# Reviewing a minibinder against a Cro/CI family transcriptional regulator

The starting design was an 84-residue helical minibinder set against a Cro/CI family transcriptional regulator. All structures and shifts in binding described here came from computation, and no experiment confirmed them.

Target sequence: MKKIPLPELVERMGQSAVAKGLGVSAPAISKALKAAREILVVEHENGTMTAEEIRPFPCQLAPQRTAA

Starting binder: SLLLLMRMLRKLFLKVMKRVEDKVSPDDAEAYEDIFDFAIKNFVRKGNVDLFVNDIADSFPELLSKEEREEMKRRFREIIKKNQ

Here is the predicted structure of the unmutated complex.
């Protein structure tokens, strides 16, 4: 099972196709890329896609990342 | 020239954005501009006409009818063909 970084997958397939595979909008994909979110996608043999996001633990209350 | 091609493609894209502007939030409008910027850079690097045309047009499934998306694809393809 190969996990592909979201930017790499989008470069190969385009934002609309990745959005469709993940069941989200193309703007949602674009916003995730702009925010540099660490999203890994698995493209399954049956054409379905699943994704996971790597985030810090524990999560910060105010900012998602250290501001400084 | 590549610069002229990019300007013509952006002009068509902005025309579409103008047509749907009353149906799009400001936040989503910015996202669509970023979608175009990513797609055009990828197209300049790789030259994949089908990927570029389909990605842009099919990013609007709820805002444009299927017929409108197909017309958009034809217009993008014409611009690219004329500037090769």
């Amino acid at each position: 099972m190969k996990k592909i970084p979201l930017p790499e997958l989008v470069e190969r397939m385009g934002q609309s196709a990745v959005a469709k595979g993940l069941g989200v909008s193309a703007p949602a994909i674009s916003k995730a890329l702009k925010a540099a979110r660490e999203i890994l996608v698995v493209e399954h043999e049956n054409g379905t896609m699943t994704a996971e996001e790597i985030r810090p633990f524990p999560c910060q209350l105010a900012p998602q990342r250290t501001a400084a | 020239s590549l610069l002229l091609l990019m300007r013509m493609l952006r002009k068509l894209f902005l025309k579409v954005m103008k047509r749907v502007e009353d149906k799009v939030s400001p936040d989503d409008a910015e996202a669509y501009e970023d979608i175009f910027d990513f797609a055009i850079k990828n197209f300049v690097r790789k030259g994949n006409v089908d990927l570029f045309v389909n990605d842009i047009a099919d990013s609007f499934p709820e805002l444009l009818s299927k017929e409108e998306r197909e017309e958009m694809k034809r217009r993008f393809r014409e611009i690219i063909k004329k500037n090769q």

The binder's second helix supplied most of the interface. Near its beginning, Asp27 and Asp28 formed salt bridges with target Lys31, while Glu30 and Asp34 paired with target Lys34. Binder Asp28, Ala31, Tyr32 and Ile35 gathered around target Pro27, with Ile35 also reaching target Gln15, Ala26 and Ser30.

Farther along, binder Phe38 lay against target Val10 and Glu11, and binder Asn42, Arg45 and Lys46 made polar contacts with that glutamate. From the third helix, Leu51 met target Met13, while Asp55 rested against target Gly14 and hydrogen-bonded to target Gln15 and Ser16.

Every change below was made in the binder, and each mutant was compared with the incumbent, the best design up to that point.

## E33V

E33V was predicted to bind about as tightly as the starting design, which remained the incumbent. Neither glutamate nor valine at this second-helix position kept contact with the target, so removing the charge cost no interaction.

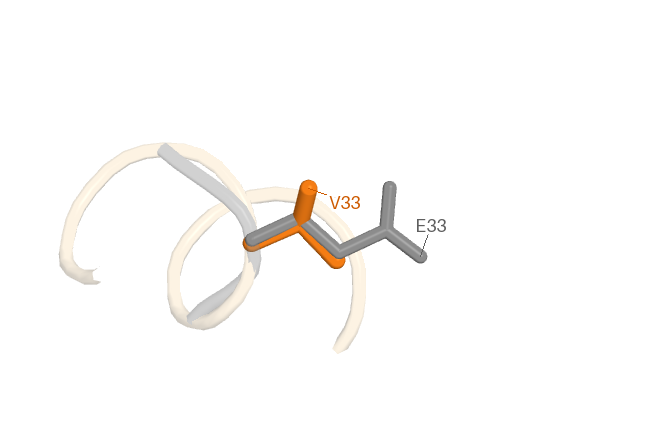
E33V has no target residue near enough to draw; close-ups show the old side chain in gray, the new one in orange and target residues in blue. Throughout, dashed lines are the polar contacts of just the one model drawn; the text goes by what most predictions agree on, which may be fewer bonds.

## K46R

Predicted binding was essentially unchanged by K46R, and the change was not kept. Arginine lay against target Glu11 and formed a salt bridge with it, just as lysine had. Either long, positive side chain seemed to serve at this end of the second helix.

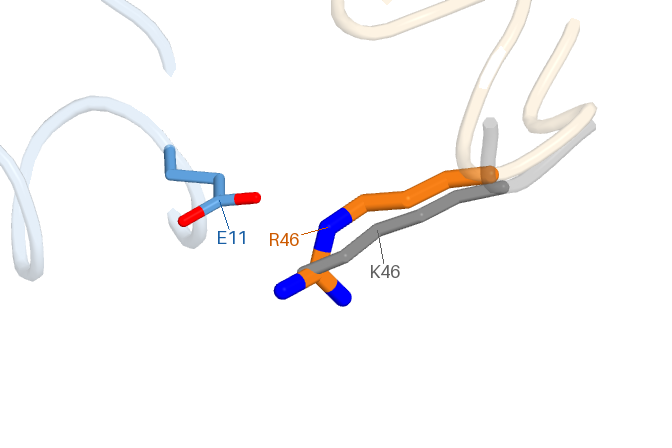
K46R is shown with target Glu11.

## D55H

The D55H mutant was predicted to bind more weakly and was dropped. Aspartate had hydrogen-bonded to the backbone of target Gln15 and Ser16, as well as to the serine side chain. Histidine still touched and hydrogen-bonded to these residues, but no longer to their backbone. Elsewhere, binder Asn42 lost its bond to the backbone of target Glu11, and binder Asp28 slipped off target Pro27.

A compact carboxylate is well suited to accepting hydrogen bonds from backbone amides near the start of a helix, a role the bulkier ring probably could not fill.

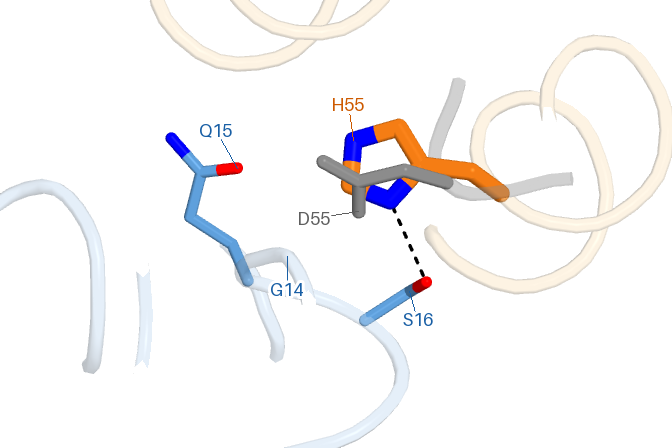
D55H is shown with target Gly14, Gln15 and Ser16.

## E30R

With E30R, predicted binding stayed about level, and the incumbent stood. The change replaced a salt bridge to target Lys34 with a positive charge close to that lysine. Tolerance of such a reversal suggested that the bridge contributed little, perhaps because it was exposed to water.

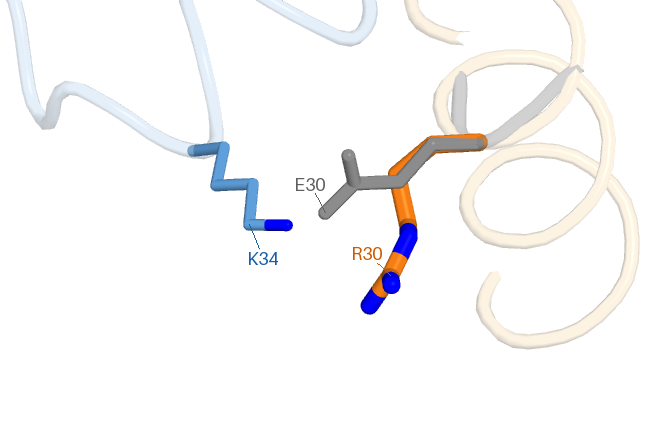
E30R is shown with target Lys34.

## I35P

I35P was predicted to bind far more weakly and was discarded. Isoleucine had sat among target Gln15, Ala26, Pro27 and Ser30, whereas the mutant could not be placed reliably on the target. Proline lacks the amide hydrogen needed in the middle of a helix, so it may have distorted the main binding helix as well as removing a central hydrophobic contact.

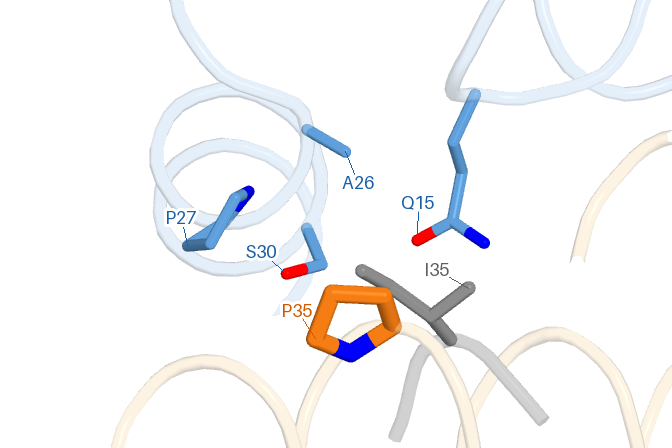
I35P is shown with target Gln15, Ala26, Pro27 and Ser30.

## D34S

The D34S mutant was expected to bind more weakly, so aspartate stayed. Its salt bridge to target Lys34 vanished, and the neutral serine only grazed target Gln15, Ser30 and Lys34. Set beside E30R, this suggested that binder Asp34 was the lysine's more important partner.

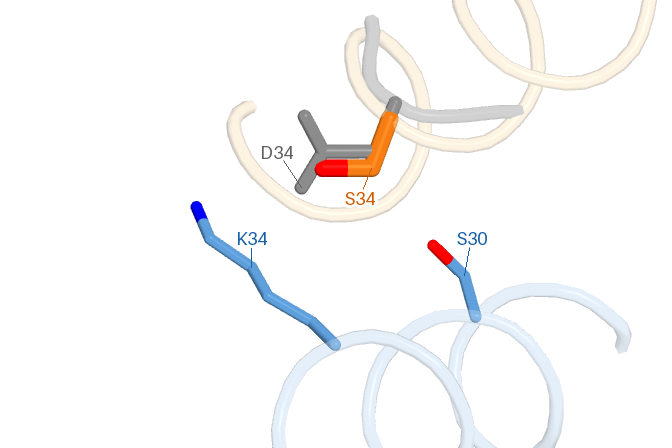
D34S is shown with target Ser30 and Lys34.

## E30L

E30L made no appreciable difference to predicted binding and was not adopted. Leucine gave up the salt bridge to target Lys34 and found no lasting contact in its place. Acidic, basic and hydrophobic residues had now performed alike at position 30, supporting the view that its bridge was dispensable.

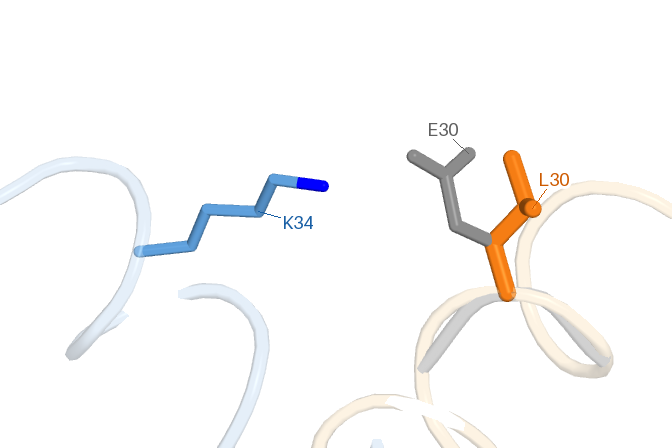
E30L is shown with target Lys34.

## R19M/D27E/V44L

The R19M/D27E/V44L mutant was predicted to bind on a par with the incumbent, which stayed in place. Position 19 in the first helix and position 44 in the second had no persistent target contact before or after. Glu27 still touched target Lys31 but lacked the salt bridge that Asp27 had made. That bridge appeared expendable, although offsetting effects among the changes could not be excluded.

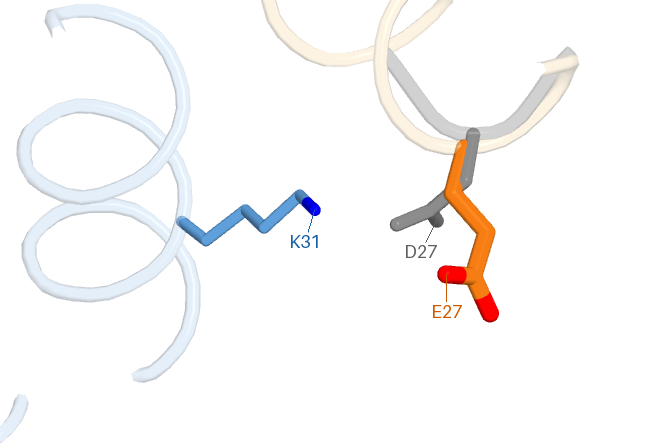
D27E is shown with target Lys31.

## F38S

Predicted binding held roughly steady with F38S, and the change was not carried forward. The phenylalanine ring had covered target Val10 and Glu11, while serine merely brushed target Gln15. Binder Lys46 also lost its close packing against target Glu11. The contacts did not explain why these losses cost so little.

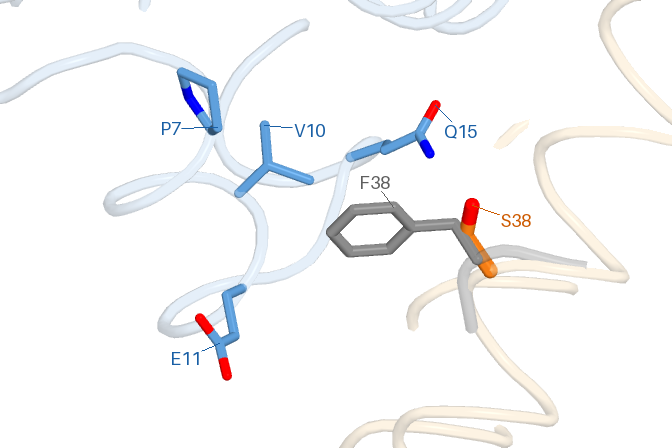
F38S is shown with target Pro7, Val10, Glu11 and Gln15.

## A31D

A31D was predicted to bind more tightly and became the incumbent. Alanine had nestled against target Pro27 and Lys31, with a backbone hydrogen bond to target Ser30. Aspartate lost that bond but kept the packing and added a salt bridge to target Lys31. Target Gln15 also became more involved, gaining hydrogen bonds with the backbone of binder Ile35 and with binder Asp55, plus contact with binder Phe38.

The gain plausibly came from placing a short acid beside a lysine, though the adjustment around target Gln15 may have contributed.

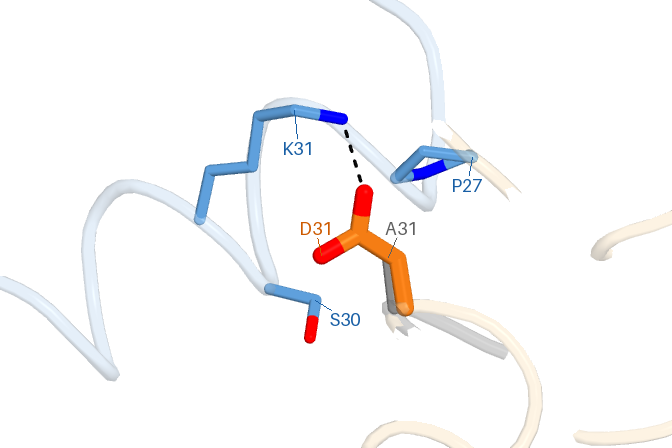
A31D is shown with target Pro27, Ser30 and Lys31.

## D31T/I35L/F38L

Combining D31T/I35L/F38L gave a mutant predicted to bind more weakly, so the A31D design stood. Threonine preserved the packing at position 31 but could not form the salt bridge to target Lys31. Leu35 kept contact with target Gln15 and Ala26 and gained a backbone hydrogen bond to target Ser30, but no longer lay against target Pro27. Leu38 retained only target Gln15.

Binder Asp28 also left target Pro27, so thinner coverage of that ring was one possible cause. No single change could be blamed.

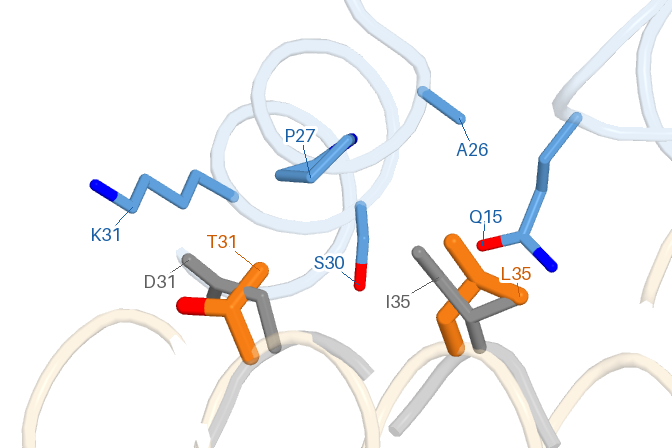
I35L and D31T are shown with target Gln15, Ala26, Pro27, Ser30 and Lys31.

## I35L/F38W/D55E

The I35L/F38W/D55E mutant was predicted to bind much more weakly and was set aside. No dependable arrangement of the complex emerged, so its contacts could not be read. The changes had reshaped the side chain beside target Pro27, enlarged the ring over target Val10 and lengthened the acid that met the backbone of target Gln15 and Ser16. Any of these might have spoiled the fit.

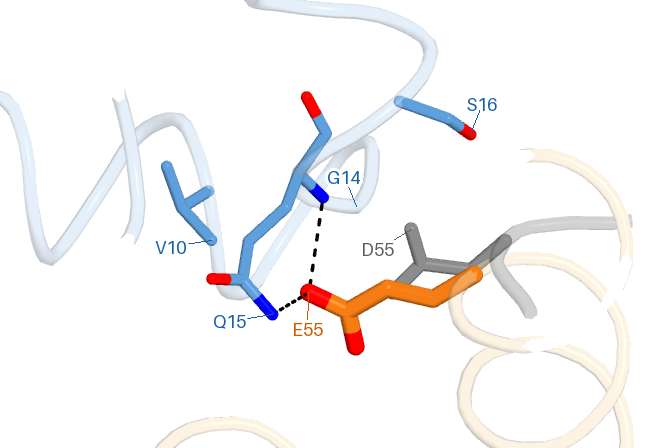
D55E is shown with target Val10, Gly14, Gln15 and Ser16.

## A39S

A39S was predicted to bind more weakly and was not retained. Alanine had made only glancing contact with target Gln15, and serine made none that lasted. Binder Asp55 lost its side-chain hydrogen bond to that glutamine, although binder Asp31 gained one to target Ser30. Serine favors helices less than alanine does, which may have unsettled the second helix.

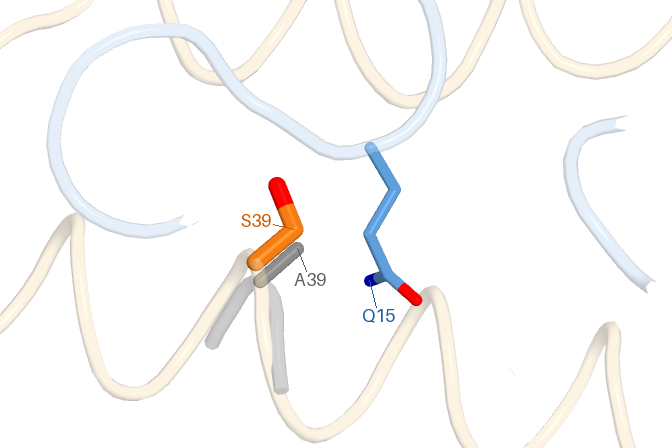
A39S is shown with target Gln15.

## D58Q

The D58Q mutant was computed to bind more weakly, leaving the incumbent unchanged. Both residues at this third-helix position only skimmed target Ser16. The losses lay farther away: binder Asp28 gave up its contact with target Pro27 and its salt bridge to target Lys31, and binder Lys46 lost a hydrogen bond to the backbone of target Glu11. Removing a negative charge might have shifted the binder, but the local contacts offered no explanation.

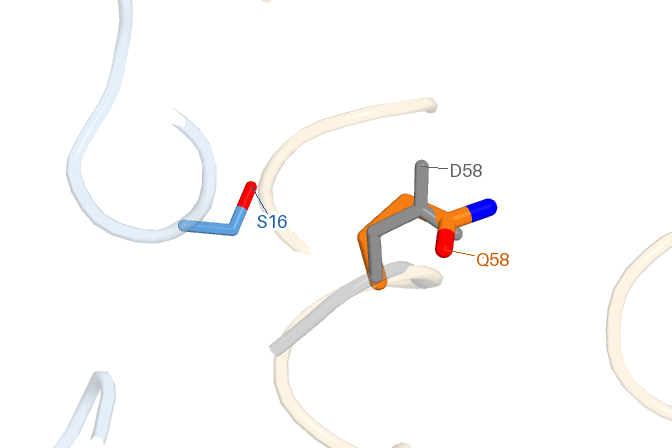
D58Q is shown with target Ser16.

## M8E/D31A/L63V

M8E/D31A/L63V was predicted to bind more tightly, and the mutant took over as incumbent. Restoring Ala31 exchanged the salt bridge to target Lys31 for the original backbone hydrogen bond to target Ser30. Neither position 8 in the first helix nor position 63 in a loop engaged the target before or after. Binder Phe43 came to rest against target Glu11 and Gly14, while binder Ile35 and Phe38 withdrew from target Gln15.

Because Asp31 alone had outperformed alanine, the gain probably involved M8E, L63V or both, perhaps through the way the binder's helices settled together. Their separate effects were not tested.

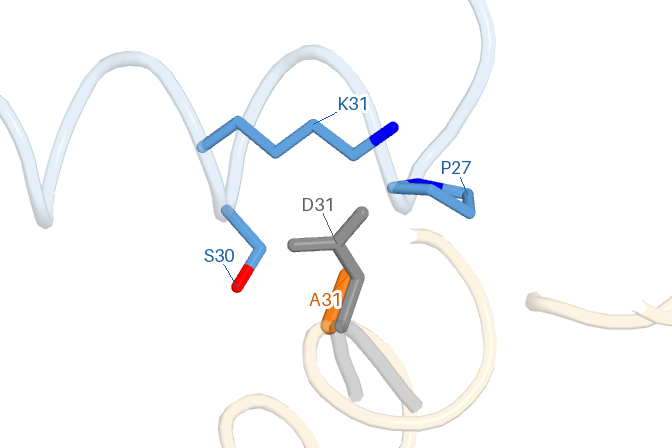
D31A is shown with target Pro27, Ser30 and Lys31.

## P61V

Adding P61V produced a mutant predicted to bind more tightly still, and it became the incumbent. This loop position had no sustained target contact with either residue, so the interface did not account for the gain. Releasing proline's constraint on the backbone may have let the loop support the helices better.

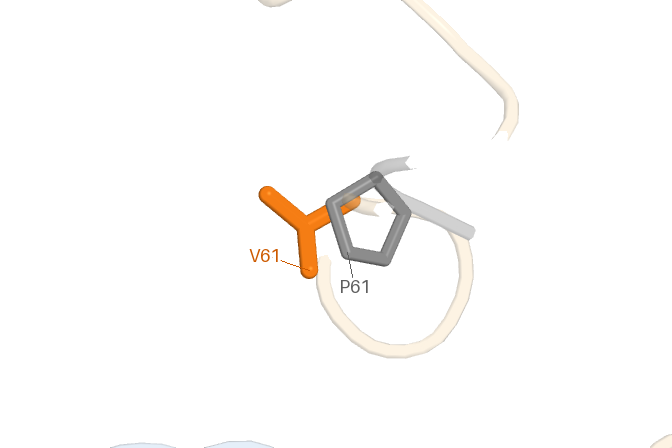
P61V is shown with no target residue close enough to draw.

## Y32W

Y32W was predicted to bind about as well as the incumbent and was not taken up. Tryptophan lay against target Pro27 as tyrosine had, and the backbone of binder Asp55 picked up a hydrogen bond to target Ser16. Aromatic faces pair well with proline rings, and the smaller tyrosine apparently sufficed.

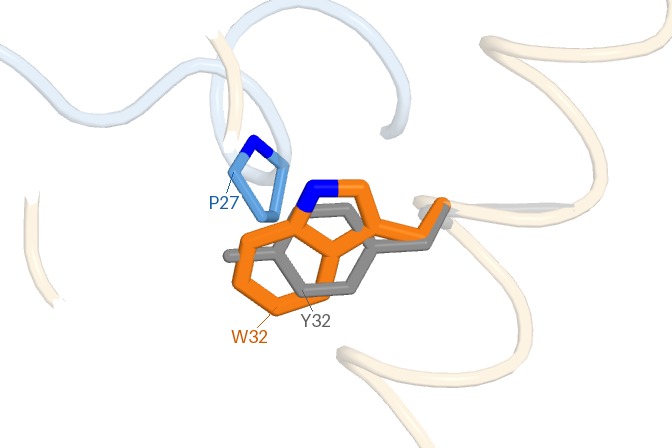
Y32W is shown with target Pro27.

## E30D/A31P/D55G

The E30D/A31P/D55G mutant was predicted to bind far more weakly and was rejected. Asp30 made no bridge to target Lys34, while Pro31 preserved alanine's contacts. Gly55 lost the hydrogen bonds to target Gln15 and Ser16, keeping only faint contact with the serine. Binder Phe43 left target Glu11 and Gly14, and renewed contacts from binder Ile35, Asn42 and Arg45 did not compensate.

Earlier mutants made the loss of Asp55 a likelier cause than the change at position 30. However, proline and glycine can both destabilize helices, and the effects were not separated.

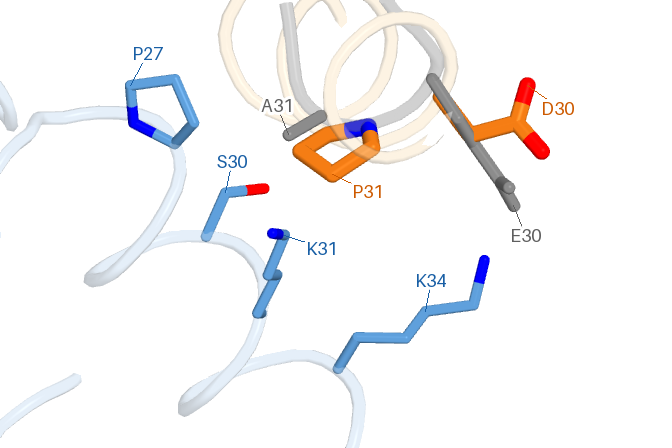
A31P and E30D are shown with target Pro27, Ser30, Lys31 and Lys34.

## The final design

The best design overall carried M8E/P61V/L63V. It was predicted to bind far more tightly than the starting design, with a confidently modelled interface, although none of its changed residues made steady contact with the target.

Final binder: SLLLLMRELRKLFLKVMKRVEDKVSPDDAEAYEDIFDFAIKNFVRKGNVDLFVNDIADSFVEVLSKEEREEMKRRFREIIKKNQ

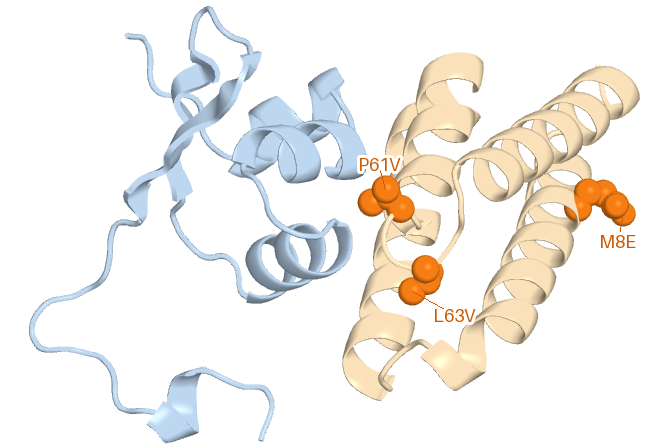
The final complex is shown with the target in pale blue, the binder in pale orange and the side chains that differ from the start as orange spheres.

## What this target wants from a binder

The predictions favored an intact second helix with isoleucine at position 35, against target Ala26, Pro27 and Ser30, and an aromatic residue at position 32 beside the proline. They also favored short acids at two sites: binder Asp55 at the backbone of target Gln15 and Ser16, and binder Asp34 at target Lys34. Alanine or aspartate suited position 31, and Ala39 and Asp58 were worth keeping despite their slight contacts.

Binder Asp28, Phe43 and Leu51 completed the final interface but were never varied. Positions 30, 33 and 38 tolerated quite different side chains, and position 46 accepted arginine for lysine.

The predictions argued against proline at position 35, removing the charge at position 34 or 58, and replacing Asp55. Every mutant with Leu35 also fared worse, though always alongside other changes. With the main contacts preserved, the predictions favored changes away from the interface, with the clearest evidence for valine at loop position 61.